# Mutating a nanobody against a TXK-like kinase

The surface this nanobody covered on its target, a TXK-like tyrosine-protein kinase, was mostly helical, with a nonpolar patch bordered by charged side chains.

Target sequence: MTRYVLDNQYTSSMGSRFPVKWSPPEVLHFNKFSNKSDVWSFGMLMWEVFSEGKTPFENRSNLEVVEEVTQGGRLYRPHRASAHIYNIMYRCWHERPHGRPSFSELLQIIRLITEEETDT

Starting nanobody: QVQLVESGGGLVQAGGSLRLSCAASGFTLSNGIIYWYRQAPGKEREWVAAINVRKGKSRYADSVKGRFTISRDNAKNTVYLQMNSLKPEDTAVYYCNVFTFTEKPPGKDYWGQGTQVTVSA

Structure prediction before any mutation:
Amino acid sequence: MTRYVLDNQYTSSMGSRFPVKWSPPEVLHFNKFSNKSDVWSFGMLMWEVFSEGKTPFENRSNLEVVEEVTQGGRLYRPHRASAHIYNIMYRCWHERPHGRPSFSELLQIIRLITEEETDT
Amino acid sequence: QVQLVESGGGLVQAGGSLRLSCAASGFTLSNGIIYWYRQAPGKEREWVAAINVRKGKSRYADSVKGRFTISRDNAKNTVYLQMNSLKPEDTAVYYCNVFTFTEKPPGKDYWGQGTQVTVSA
């Protein structure tokens, strides 16, 4: 039994209150939450940070986002993100959950990039 | 065209060593992060190590830290994974991976075909 059953409008239950723009395809379509769906949302958070607080998929409705993400659409590289930083967030958005990095991997790769900036 | 080719796998006794190679063609490894992953039968692919090729810095999964060392040879356009003190748990197909992107999305994941490492008790 899920909230979809109790809400007769599946799309509306994913509307203004549900974080559609931060959710991976398996959450949007099948309500399948996992550590890997959290990794996707972490990638979205990184994108917001490096976009200086912009809203992901600005000017897109939730329905448009679901359609775009389902078809493989992804956010562009933020101006403040290096190529390495963008690669990290982009890998968080792999279509399949098992294709996304673990948080353990993410921590190590982020450290690899930030330590390189301070390495003398 | 971009290609990654792993080599150096084989059968080794527990406690032994192997050196894996990841040779790149169709692009120069001078900029990027090269990853090593492994996948044992019936298990999910897991991250093993990564190197920032330009700066030579590396990071490792906890399960291999202190036993594995990743390095590069710029002249050969090749990355290496030196595996020491091998355990039966290290038995897997090992893959190298690079993610590239152009100015226009989407980026591309490039994977080698993998090289089998088998560690006998």

Numbering is sequential along each chain, with no antibody scheme applied. The structures and the direction of every binding change came from computation, and none was checked by experiment.

At the start, the binder's I33, Y35 and W47 covered the target's nonpolar I109, L112 and I113, while binder Y37 hydrogen-bonded to target R91 and E105. CDR2 faced an acidic stretch containing E115, E116 and D119, and the CDR3 residues F99 and F101 lay around the target's Y86 and Y90. Each candidate was made from the current lead, initially this starting design.

## D109E

Against the target, the D109E candidate was predicted to perform on par with the current lead, and it was not kept. This CDR3 aspartate only grazed target R91, and the longer glutamate only grazed R91 and H94. Binder P105 and P106 gained contacts with target Y86 and Y90, respectively, without evident benefit. The acid was probably too peripheral for its length to matter.

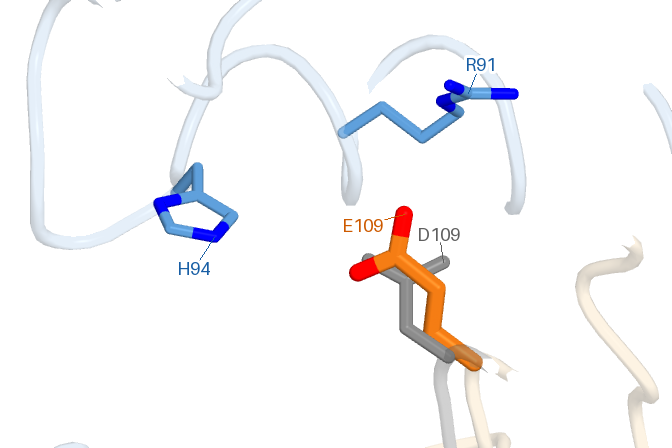
D109E beside target R91 and H94, with the old side chain in gray, the new one in orange and target residues in blue. The close-ups each come from a single predicted structure, whose polar contacts are dashed; a bond that most other predictions lack is treated as absent in the text.

## K57R

Carrying K57R, the modelled complex appeared about as stable as the current lead, which stayed in place. In CDR2, arginine formed the same salt bridge to target D119 as lysine had, as one might expect when the positive charge is preserved. Elsewhere, binder F99 lost its packing against target R91.

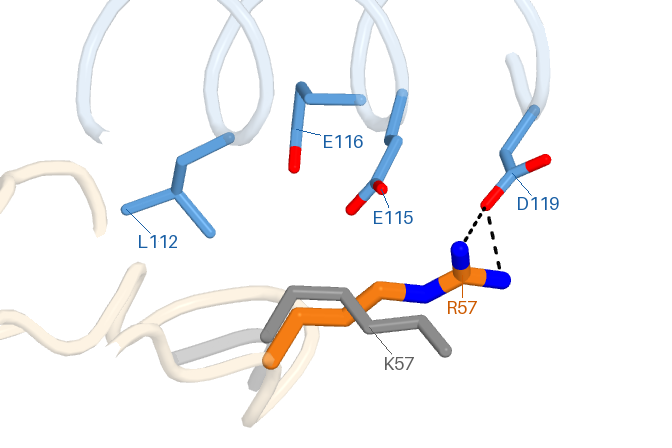
K57R with target L112, E115, E116 and D119.

## N52L

Following N52L, the binder was predicted to grip the target more tightly, and this candidate became the current lead. The CDR2 asparagine had rested against target L112 alone, whereas leucine also reached H84 and E116. A nonpolar side chain plausibly covered L112 better than an amide, which is costly to bury without hydrogen-bond partners. The gain came even though binder F101 slipped off target R77 and A83.

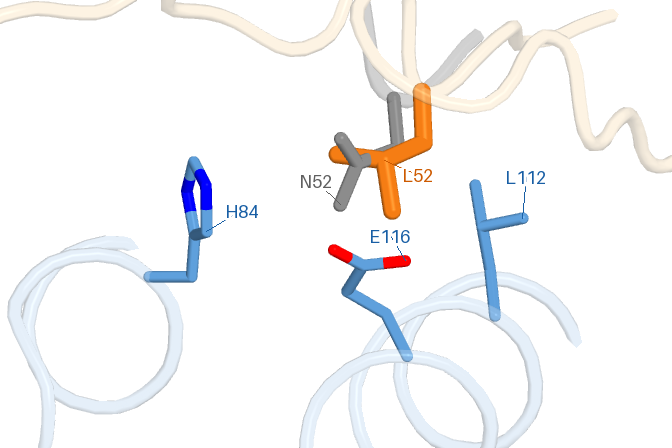
N52L with target H84, L112 and E116.

## G107V

The predicted effect of G107V was stronger binding, so it was carried forward alongside N52L. Glycine in CDR3 had hardly reached target Y90. Valine nestled against both Y86 and Y90, and its backbone hydrogen-bonded to Y90.

The loop's other contacts shifted too. Binder F101 moved from target Y86 to A83 and H84, and binder E103 formed a backbone-to-backbone hydrogen bond with target R77. Binder F99 left Y90, and binder N97 lost its hydrogen bond to target R91. Valine may have helped both by covering the tyrosine rings and by restricting a flexible loop.

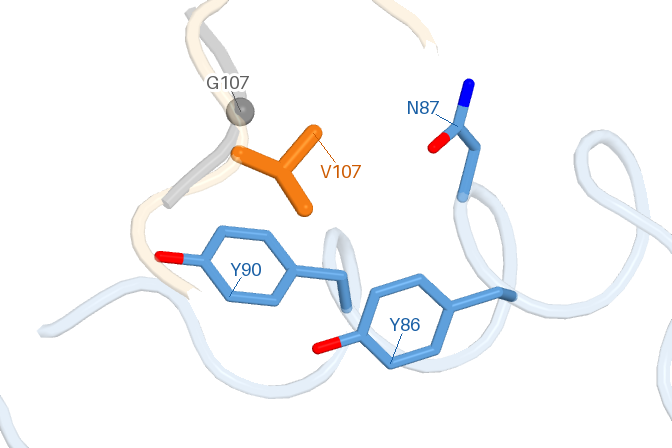
G107V with target Y86, N87 and Y90.

## R59Y

The R59Y candidate was predicted to perform far worse than the current lead and was dropped. This CDR2 arginine had lain along target Q108, R111 and L112, hydrogen-bonding to Q108 and forming a salt bridge with E115, despite the like charge of R111 nearby. The tyrosine variant could not be placed reliably on the target, so its contacts were unknown. Losing the charge and introducing a rigid ring were both possible causes.

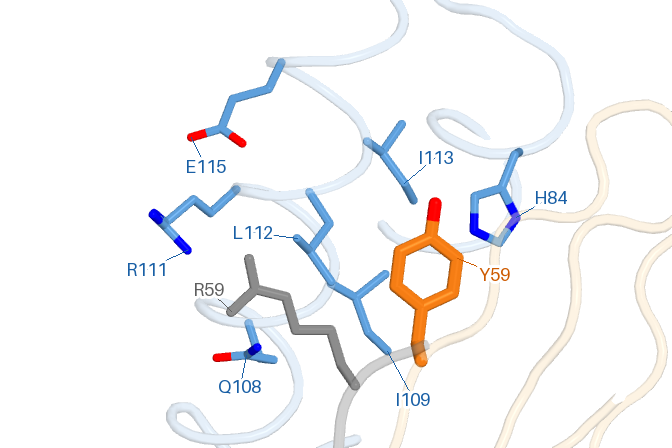
R59Y with surrounding target residues, including Q108, R111, L112 and E115.

## P105S

With P105S, the computed complex looked less stable than the current lead, and the mutation was discarded. In the lead, this CDR3 proline sat against the target loop formed by R74, L75 and Y76, but serine made no lasting contact. Binder E103 also lost its backbone bond to target R77, one of several contacts reshuffled across the interface. Proline probably supplied both a compact nonpolar surface and a backbone constraint that serine lacked.

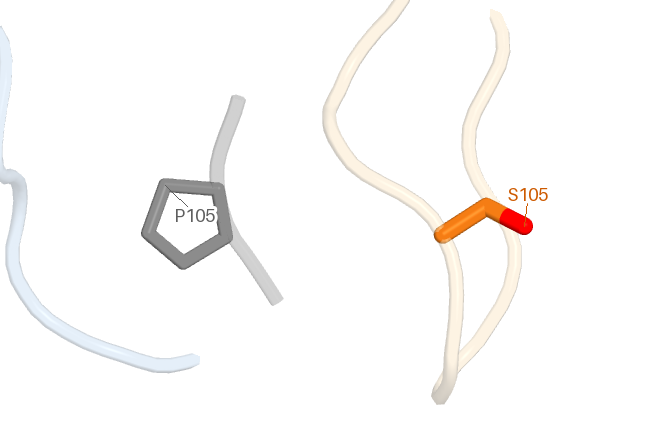
P105S, with the old binder laid onto the new pose and no target residue close enough to draw.

## K57I

After K57I, the binder was expected to hold the target about as tightly as the current lead, so lysine stayed. Isoleucine gave up the salt bridge to target D119 and leaned on L112 and E116 instead, while binder I33 gained contact with L112. Either the new packing offset the loss, or the salt bridge had contributed little.

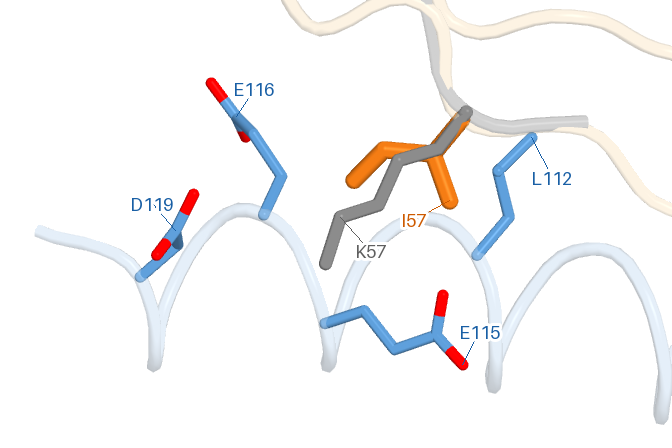
K57I with target L112, E115, E116 and D119.

## R59L

The likely effect of R59L was much weaker binding in the model, and the candidate was set aside. Leucine packed against target Q108, I109 and L112, but lost arginine's hydrogen bond to Q108, its contact with R111 and its salt bridge to E115. Binder W47 also came off target I109, and a new salt bridge from binder K55 to target E116 did not rescue the design. Together with R59Y, this suggested that nonpolar bulk could not replace a long, positive side chain here.

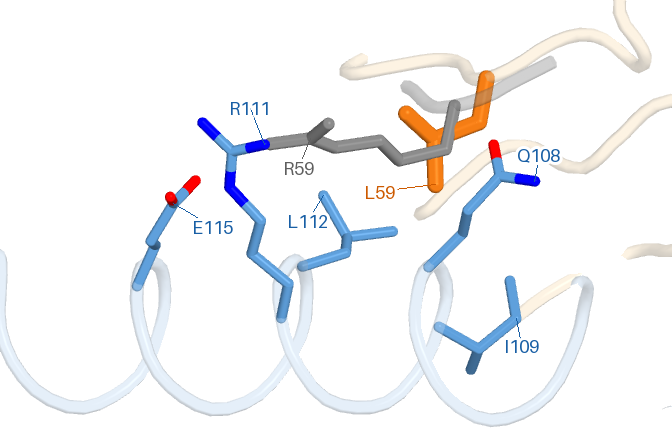
R59L with target Q108, I109, R111, L112 and E115.

## I51V

Against the target, I51V was computed to perform about as well as the current lead, and it was not adopted. Both side chains at this CDR2 position were only marginally in contact with target L112, so trimming a methyl group apparently left the interface much as it was.

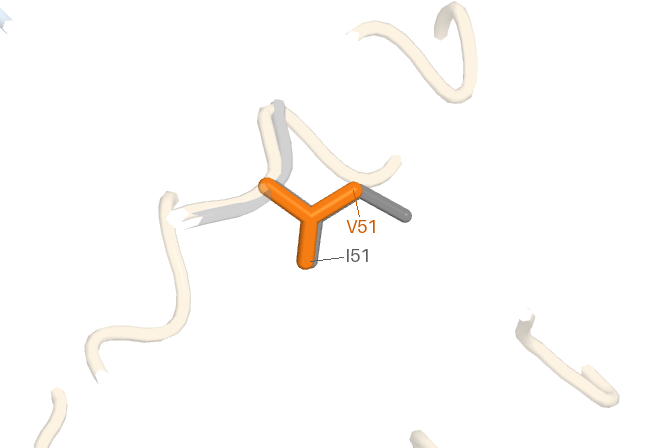
I51V, with no target residue near enough to be drawn.

## K57G

Carrying K57G, the complex was predicted to be roughly as stable as the current lead, which again stood. The salt bridge to target D119 disappeared, and the glycine backbone hydrogen-bonded to E116. Binder R54 lost its salt bridge to E116, and binder Y35 its hydrogen bond to target R91. With lysine, arginine, isoleucine and glycine all comparable, the D119 bridge looked dispensable, perhaps because exposed ion pairs compete with water.

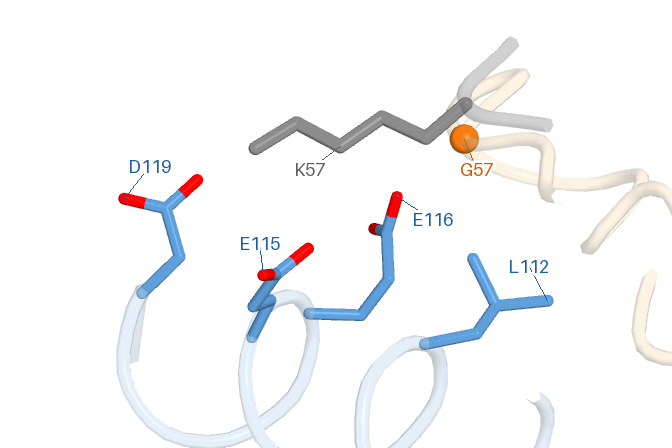
K57G with target L112, E115, E116 and D119.

## A50D

Following A50D, the binder was predicted to bind far less tightly than the current lead, and the mutation was rejected. This CDR2 alanine had sat just at the edge of contact with target I109 and L112. No trustworthy pose emerged for the aspartate variant. A reasonable inference was that a carboxylate had to shed its water beside a nonpolar patch, with no countercharge to compensate.

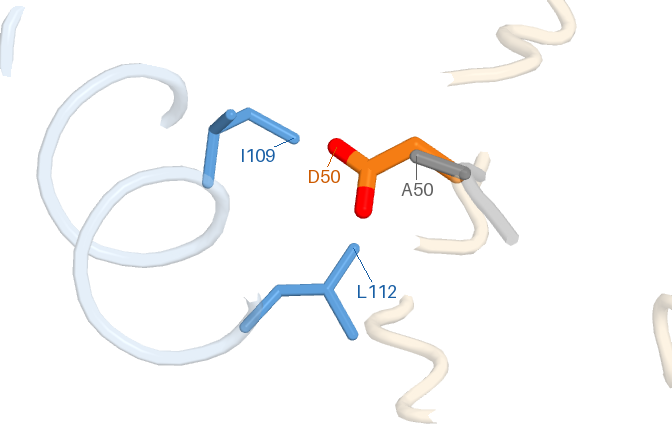
A50D laid onto the earlier design's pose, with target I109 and L112.

## L52G

The computed effect of L52G was weaker binding, so leucine was retained. Glycine only brushed target L112 and E116, where leucine had packed. Binder R54 and K55 found new backbone-mediated hydrogen bonds to the target, but the salt bridges from binder R54 and K57 were lost. Since leucine had also outperformed asparagine, nonpolar coverage of L112 seemed the best explanation for this position.

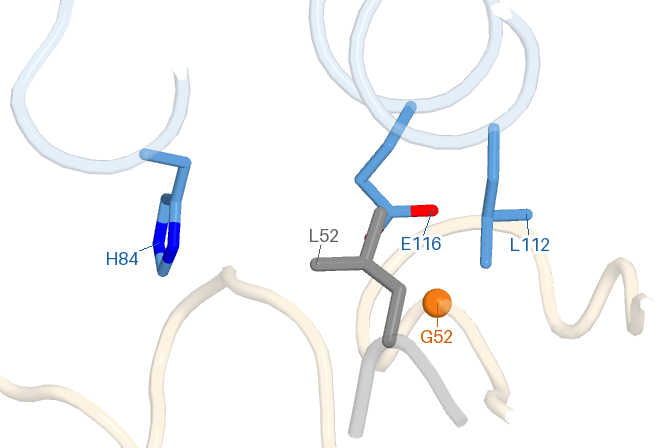
L52G with target H84, L112 and E116.

## P105F

In the predictions, the P105F candidate performed worse than the current lead and was not kept. Phenylalanine lay against target Y86 rather than proline's partners R74, L75 and Y76. As with serine, binder E103 lost its backbone bond to target R77, and binder F101 left target H84. That both a small polar residue and a large nonpolar one fell short suggested that proline's shape mattered more than hydrophobicity alone.

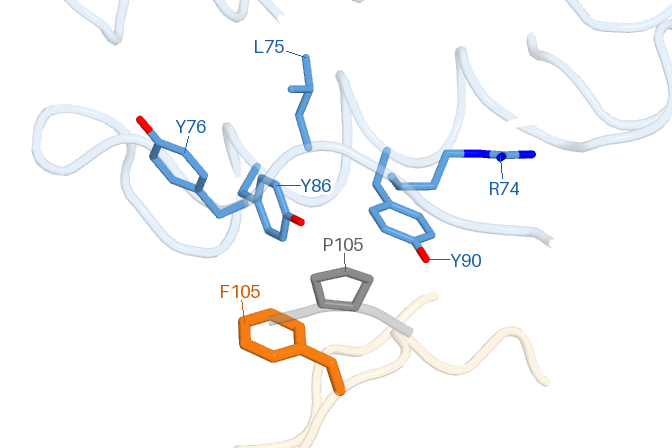
P105F with target R74, L75, Y76, Y86 and Y90.

## R59K

With R59K, the modelled complex appeared as stable as the current lead, and arginine remained. Lysine kept the packing along target Q108, R111 and L112 and the salt bridge to E115, but not the hydrogen bond to Q108. That bond therefore looked optional. What the tolerated residues shared, and tyrosine and leucine lacked, was a flexible chain ending in a positive charge.

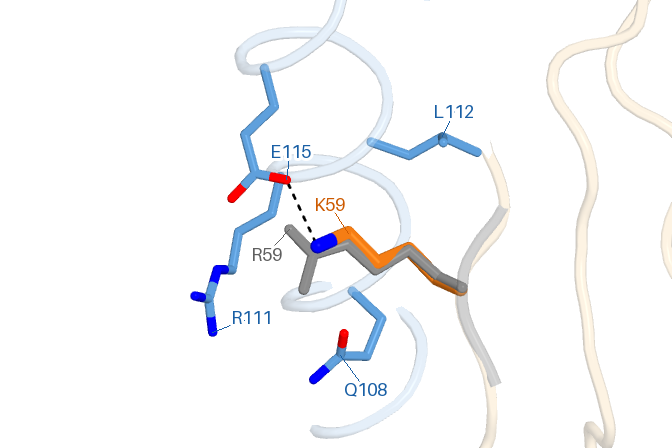
R59K with target Q108, R111, L112 and E115.

## G32H

After G32H, the binder was predicted to bind more tightly, and this candidate became the current lead. In CDR1, glycine and histidine alike made only glancing contact with target H84, so the contacts did not explain the improvement. An effect on loop conformation was possible but unproven.

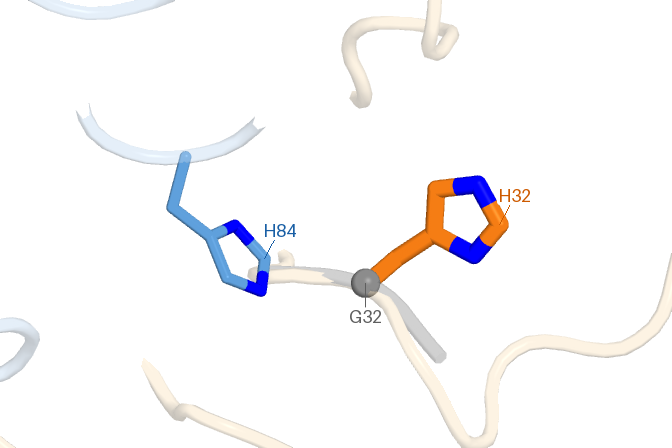
G32H beside target H84.

## The best design and what this target favored

The best design combined N52L, G107V and G32H. It had a confidently modelled interface and was predicted to bind far better than the starting nanobody.

Final sequence: QVQLVESGGGLVQAGGSLRLSCAASGFTLSNHIIYWYRQAPGKEREWVAAILVRKGKSRYADSVKGRFTISRDNAKNTVYLQMNSLKPEDTAVYYCNVFTFTEKPPVKDYWGQGTQVTVSA

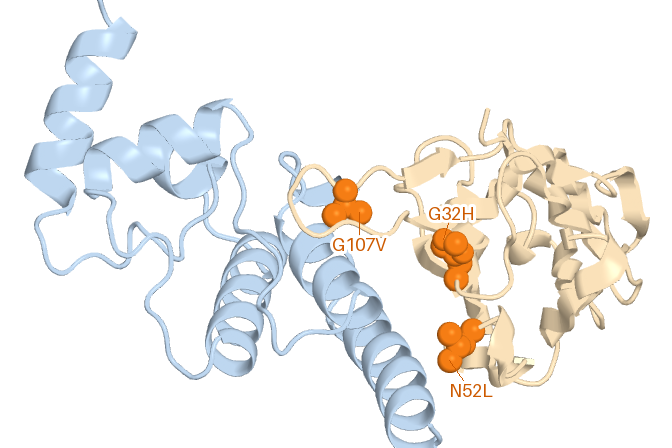
The final complex, with the target in pale blue, the binder in pale orange and the side chains that differ from the start as orange spheres.

The predictions favored nonpolar coverage of the target's I109, L112 and I113. Binder I33, Y35 and W47 provided it, with Y35 and Y37 also hydrogen-bonding to target R91, although none of these was mutated. Leucine at binder position 52 added to that coverage, and position 59 needed a long, positive side chain, arginine or lysine, reaching target E115.

In CDR3, the models preferred valine at 107 against target Y86 and Y90, and proline at 105 against the target's R74 to Y76 loop. Histidine was favored over glycine at binder position 32, for unclear reasons. Binder position 57 tolerated very different residues, and conservative swaps at 51 and 109 made little difference.

The changes the predictions argued against were an acid at binder position 50 beside the nonpolar patch, an uncharged residue at 59, removal of the side chain at 52, and replacement of the proline at 105.